Engineer: The target is a dinitrogenase iron-molybdenum cofactor biosynthesis protein from Dethiosulfovibrio: MKIAFPVENGLICPHFGHAPEFVFVEIKDGVQGKRETETPPKHEPGVLPRWLKENGTDVLVSGGLGSRASEILVSQGIQVITGVTGPIDQAIAKLIDGELKGTGSLCSHDHGDCDH

The starting design is a 93-residue minibinder: SKEEEKKLKEFKKEMRELAEKLIREVIEEFIKEGKKITNFVEMMVAIQERVLDVQLKYIKSLGKDFIRIYDEIFYEVYKKVKKEFEKELKKKQ

Predicted structure:
Amino acid sequence: MKIAFPVENGLICPHFGHAPEFVFVEIKDGVQGKRETETPPKHEPGVLPRWLKENGTDVLVSGGLGSRASEILVSQGIQVITGVTGPIDQAIAKLIDGELKGTGSLCSHDHGDCDH
Amino acid sequence: SKEEEKKLKEFKKEMRELAEKLIREVIEEFIKEGKKITNFVEMMVAIQERVLDVQLKYIKSLGKDFIRIYDEIFYEVYKKVKKEFEKELKKKQ
Repeated sequence: MKIAFPVENGLICPHFGHAPEFVFVEIKDGVQGKRETETPPKHEPGVLPRWLKENGTDVLVSGGLGSRASEILVSQGIQVITGVTGPIDQAIAKLIDGELKGTGSLCSHDHGDCDH
Repeated sequence: SKEEEKKLKEFKKEMRELAEKLIREVIEEFIKEGKKITNFVEMMVAIQERVLDVQLKYIKSLGKDFIRIYDEIFYEVYKKVKKEFEKELKKKQ
């Protein structure tokens, strides 16, 4: 399976649509395989979900995701896990250990992250 | 509203029943194939084609809360069913 992460400075982005980079990780039989970093296309409606599908993405792991993006991704057969924050390497470790789940992270009052 | 609460209860009930059914089926398949049952995300991928119609049924009405509630239910049921199968395997030894 192939998992996509929106990333900035080694951290999972709180906003799917504004990430400067995406990291793609292949997992086969519970073992991490190929890891690639790609620059996403320019942000336009529907462009990122299509791009993720074209890259063979099975799962998107993000900090946050809008209702419309969720609908498009799910309709394309991409599973979505939200509420995952922090260093991408920690998220990958939890994924391999089978402990990664899409629970809400702490909502920061100081940075406007609660807008989602 | 009471109508929104009723729809949410129906969604949760349907999703728990579906999760129970599908997760049991996939774990049995994994055991027959000699695969580990240790990764929730692999389980999510394995059931994806079987849940899509139900996901599409509810995602428009629940919006972004759909993803969180869906993942919570499936994770809870997965942990329960996995534990049951692990106990059954130990009793046969």

Where does it sit?

Analyst: Its second and third helices lie across the target's strand residues Gln79 to Ile81, between a hydrophobic patch around Met1 and a helix carrying Ser70 to Ser75. All structures and outcomes here are computed, not measured.

Engineer: Is R68S/Y70T/K79N deleterious to binding?

Analyst: Yes, severely, the predictions say. In the binder's third helix, Arg68 has no steady contact, while Tyr70 and Lys79 only graze the target's Gln79 and Glu99. The variant has no reliable pose, which such faint contacts don't explain.

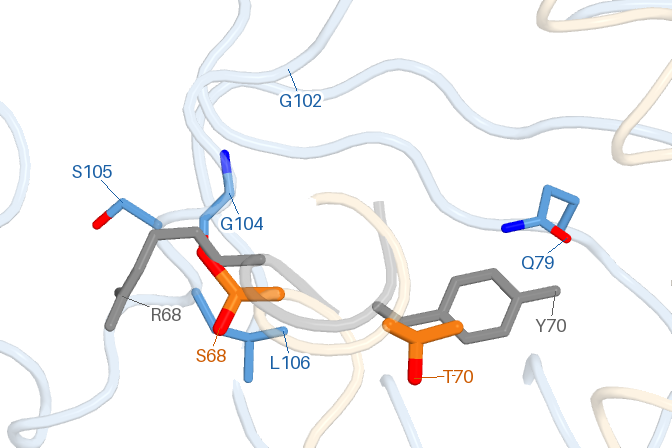
R68S and Y70T near the target's Gln79 and Gly104, with old side chains gray, new ones orange and target residues blue. Here and below, any dashes link polar atoms that lie close in one sampled model; the text goes by what most predictions agree on, which may be fewer bonds.

Engineer: Does D71N make the binder stick better?

Analyst: No, predicted binding is worse. The binder's Asp71 only brushes the target's Val80 to Thr82 and Gly102, yet its neutral counterpart leaves the pose uncertain. The charge may matter.

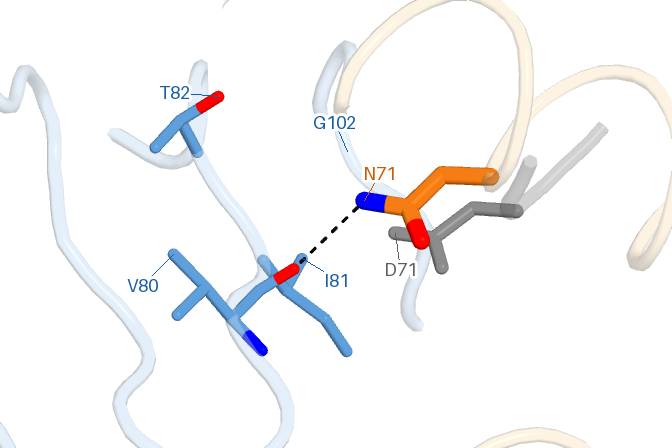
D71N beside the target's Val80, Ile81 and Thr82.

Engineer: Is binding lost with Q48I?

Analyst: Yes, it is predicted to decline sharply. Gln48, in the binder's second helix, rests against the target's Gly77 and Gln79 and hydrogen-bonds to the Gly77 backbone. Isoleucine yields no dependable pose, perhaps because it is shorter and branched.

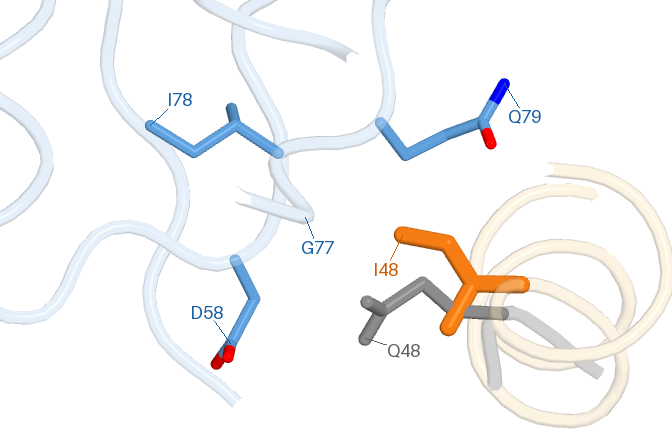
Q48I near the target's Gly77 and Gln79.

Engineer: Is V41E/Q48N likely to strengthen binding?

Analyst: No, it is expected to weaken it greatly, with no settled pose. The binder's Val41 nestles among the target's Met1, Val59, Ile81 and Leu95, a costly place to bury a charge. Asparagine also shortens the reach of position 48, so either edit could be responsible.

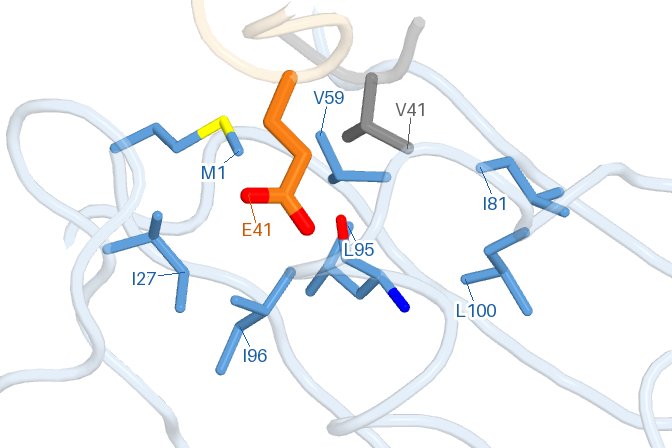
V41E, laid onto the earlier pose, among the target's Met1, Val59, Ile81 and Leu95.

Engineer: Does I59H/K64H/Y75Q improve, impair or maintain binding?

Analyst: It likely impairs it, as modelled. The binder's His59 keeps isoleucine's contacts with the target's Ser70, Glu71 and Val74, adding hydrogen bonds to the first two. But binder position 64 loses its backbone hydrogen bond to the target's Ser67, and position 75 nearly lets go of the target's Lys101. Those losses may outweigh the gains.

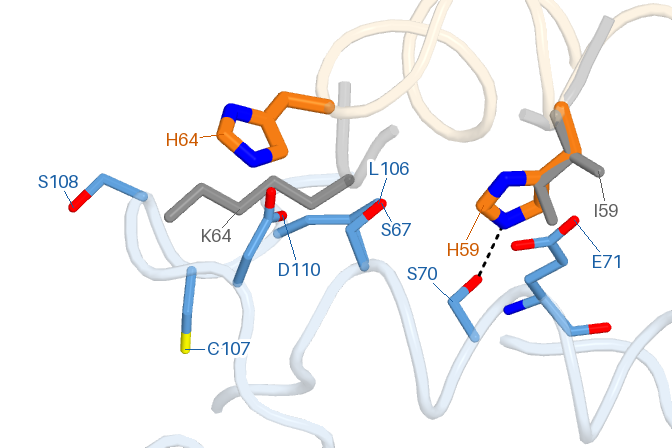
I59H and K64H near the target's Ser67, Ser70 and Glu71.

Engineer: Is V41Y/Q55Y/K64N deleterious?

Analyst: Yes, strongly in the prediction, and no convincing pose emerges. Tyrosine may be too large for Val41's hydrophobic patch. The binder's Gln55, which touches the target's Val74 and Gln79, and its loop residue Lys64 change too, so the cause is unresolved.

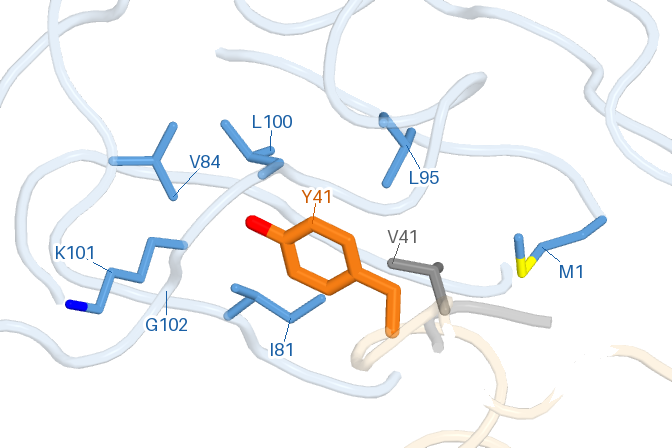
V41Y near the target's Met1, Ile81 and Leu95.

Engineer: Does Q55V help it stick?

Analyst: No, computed binding worsens. Valine still meets the target's Val74 but gives up glutamine's hydrogen bond to the target's Gln79. A longer side chain may suit this spot.

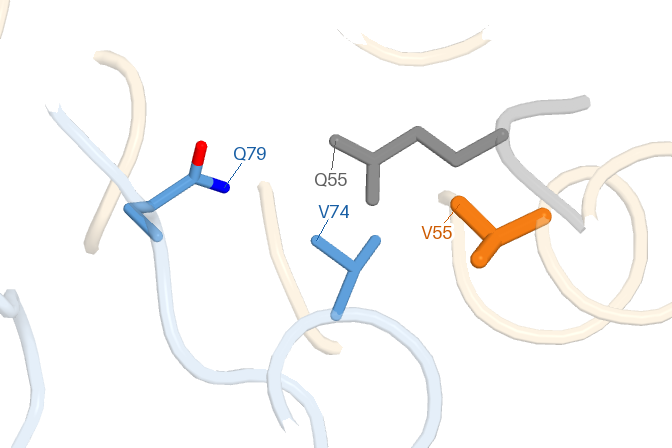
Q55V beside the target's Val74 and Gln79.

Engineer: Is binding lost with N39M/I59N?

Analyst: Yes, the predicted decline is steep, leaving no trustworthy pose. The binder's Asn39, in the loop before the second helix, hydrogen-bonds to the target's Leu95 backbone, which a methionine side chain is ill-equipped to do. Asparagine at binder position 59 offers the target's Val74 less nonpolar surface. Either could hurt.

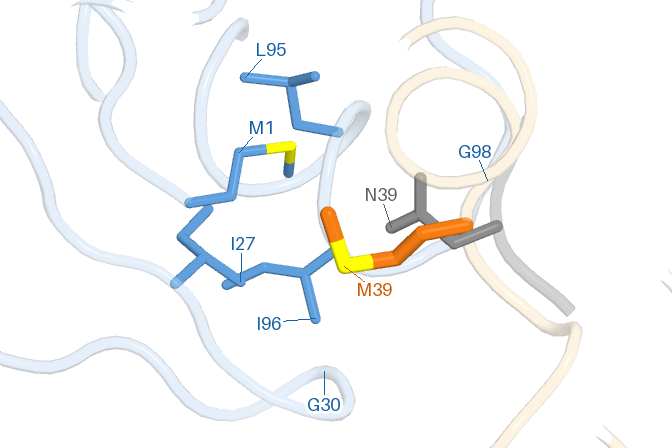
N39M near the target's Leu95 and Gly98.

Engineer: Is M44L likely to strengthen binding?

Analyst: No, it is predicted to be neutral. Leucine keeps methionine's packing and backbone hydrogen bond with the target's Gln79 and also reaches Ile81. Either hydrophobic residue seems to serve, and the parent sequence keeps Met44.

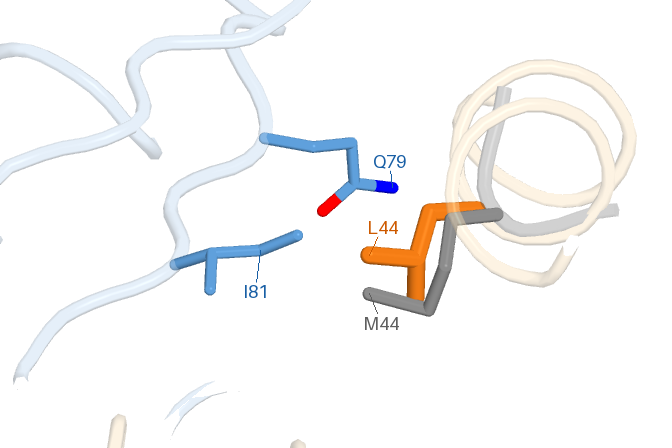
M44L against the target's Gln79 and Ile81.

Engineer: What is the estimate for I67H?

Analyst: It likely improves modelled binding. Ile67, in the binder's third helix, lies against the target's Ser70, Val80 and Thr82. Histidine keeps Val80, hydrogen-bonds to Ser70, and trades Thr82 for the target's loop residues Gly104 and Leu106. A ring that both packs and hydrogen-bonds plausibly suits this partly polar spot. His67 joins the parent sequence.

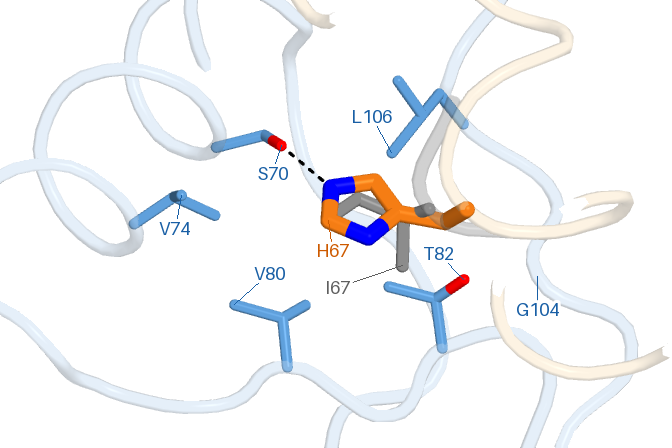
I67H among the target's Ser70, Val80, Gly104 and Leu106.

Engineer: Is I59P/K60R/K64F deleterious?

Analyst: Yes, the predicted harm is large, with no clear pose. The binder's Ile59 and Lys60 both meet the target's Glu71, while Lys64 now makes only glancing contacts. Proline may break the second helix at 59, though this trial cannot separate the edits.

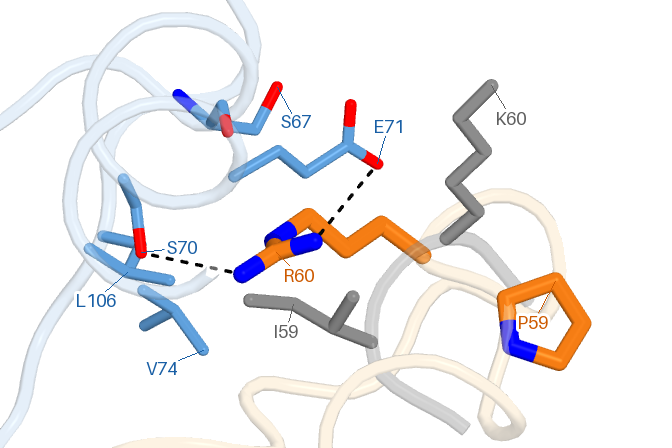
K60R and I59P near the target's Glu71 and Val74.

Engineer: Does F40P/L56K make it stick better?

Analyst: Yes, predicted binding improves. The binder's Phe40 has no steady contact, whereas proline settles against the target's Gly98. This is the start of the second helix, where proline is usually comfortable. Lys56 touches the target's Ser75 just as leucine does. Both edits are carried forward.

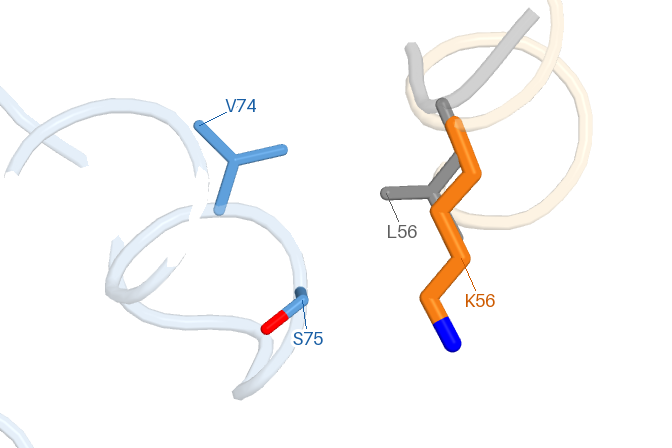
L56K beside the target's Val74 and Ser75.

Engineer: On this parent sequence, is binding lost with D71N?

Analyst: Yes, it declines in the model. Aspartate only skims the target, while asparagine hydrogen-bonds to the target's Val80 backbone. However, the binder's His67 loses the target's Gly104 and Leu106, which may cost more than the bond returns.

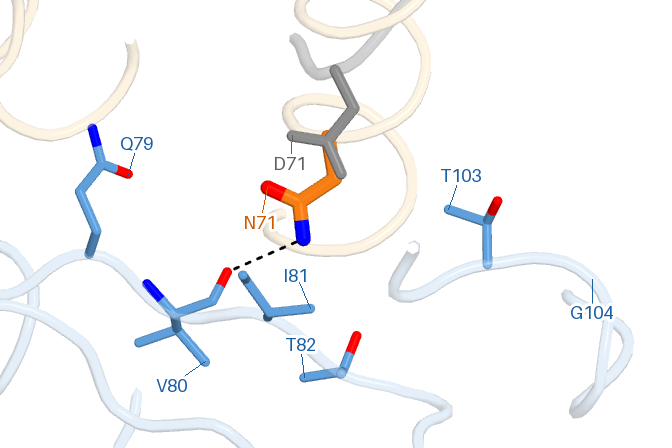
D71N near the target's Gln79, Val80 and Gly104.

Engineer: Is the reversion P40F likely to strengthen binding?

Analyst: No, it is expected to weaken it. Phenylalanine only grazes the target's Gly98, where proline sits snugly, and new contacts from the binder's Asn39 and Met44 don't compensate. With Lys56 unchanged, this shows that Pro40 itself contributes to the prediction.

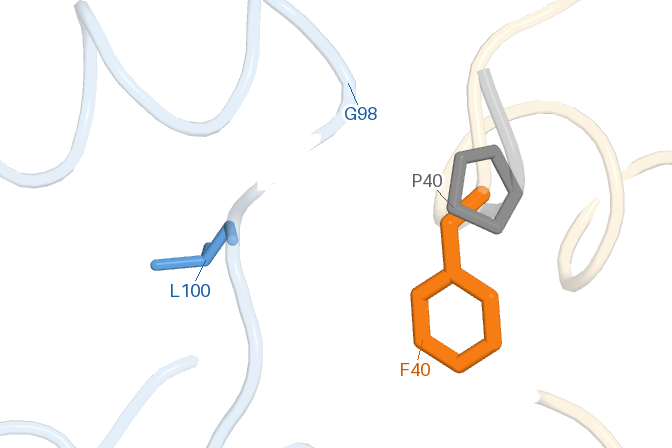
P40F near the target's Gly98 and Leu100.

Engineer: Does E4Y/Q48M/L52V improve, impair or maintain binding?

Analyst: It likely improves it, by the computation. The binder's Gln48 by now only rests on the target's Gly77, without its hydrogen bond. Methionine, also long and unbranched, covers both Gly77 and Gln79. Val52 largely withdraws from the target's Val74, Ser75 and Gly77, and position 4, in the first helix, has no steady contact either way. Met48 is a plausible contributor but is not isolated. All three enter the parent sequence.

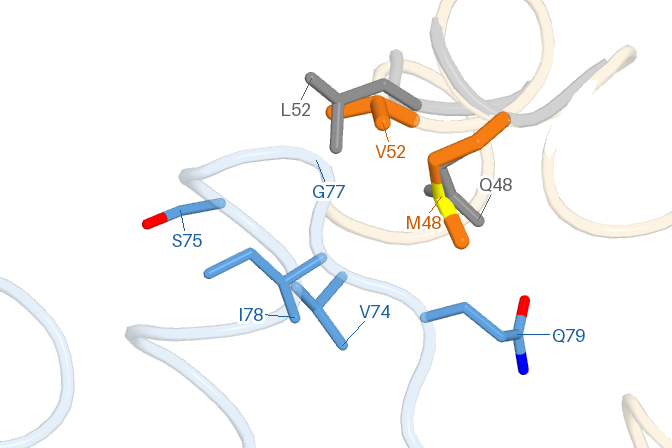
Q48M and L52V near the target's Val74, Gly77 and Gln79.

Engineer: Is Q55M/I59V/D71N deleterious?

Analyst: No, it is predicted to be about neutral, though the pose shifts. The binder's Met55 and Val59 keep contact with the target's Val74, and Asn71 hydrogen-bonds to the target's backbone at Val80 and Thr82. Meanwhile the binder's Lys56 loses the target's Ser75, and His67 loses Gly104. Gains and losses may cancel, and the parent sequence stands.

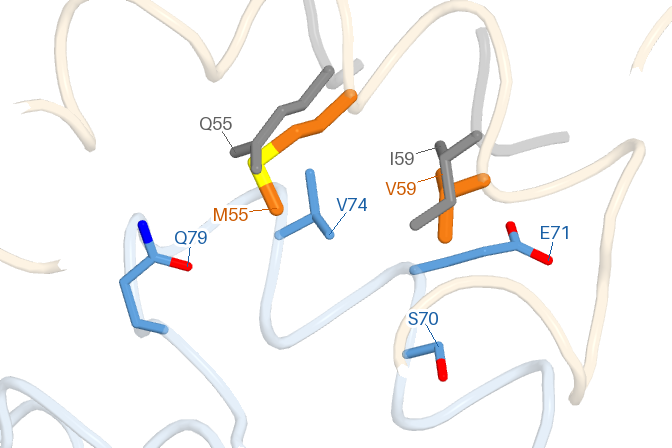
I59V and Q55M near the target's Ser70, Glu71 and Val74.

Engineer: Which design is best overall?

Analyst: The one carrying E4Y/F40P/Q48M/L52V/L56K/I67H, predicted to bind far better than the start, with a confidently modelled interface: SKEYEKKLKEFKKEMRELAEKLIREVIEEFIKEGKKITNPVEMMVAIMERVVDVQKKYIKSLGKDFHRIYDEIFYEVYKKVKKEFEKELKKKQ

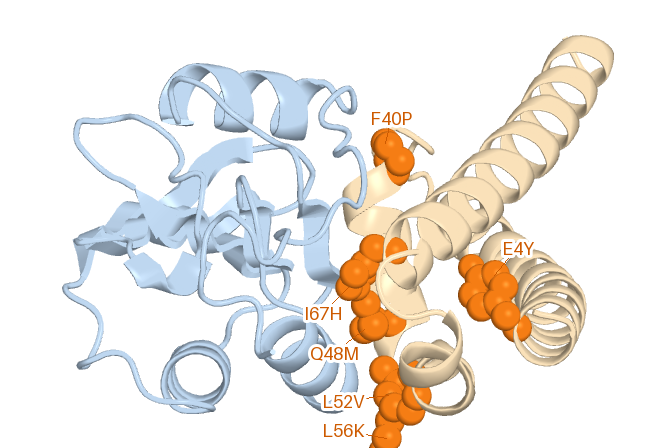
The final complex, with the target pale blue, the binder pale orange and the changed side chains as orange spheres.

Engineer: What does this target want from a binder?

Analyst: At one end, the predictions favor binder Asn39 bonding to the target's Leu95 backbone, Pro40 against Gly98, and a compact hydrophobe at 41 in the patch around Met1. In the middle, they favor methionine or leucine at binder position 44 and a long, unbranched side chain at 48, over the target's Gly77 and Gln79. Along the target's helix, they favor a long residue at binder position 55 and a hydrophobe at 59 against Val74, with His67 linking the target's Ser70 to its Gly104 and Leu106.

They disfavor isoleucine at binder position 48, valine at 55, phenylalanine at 40 and D71N on its own. Charge or bulk at 41 and proline at 59 also look risky, though those appear only alongside other edits.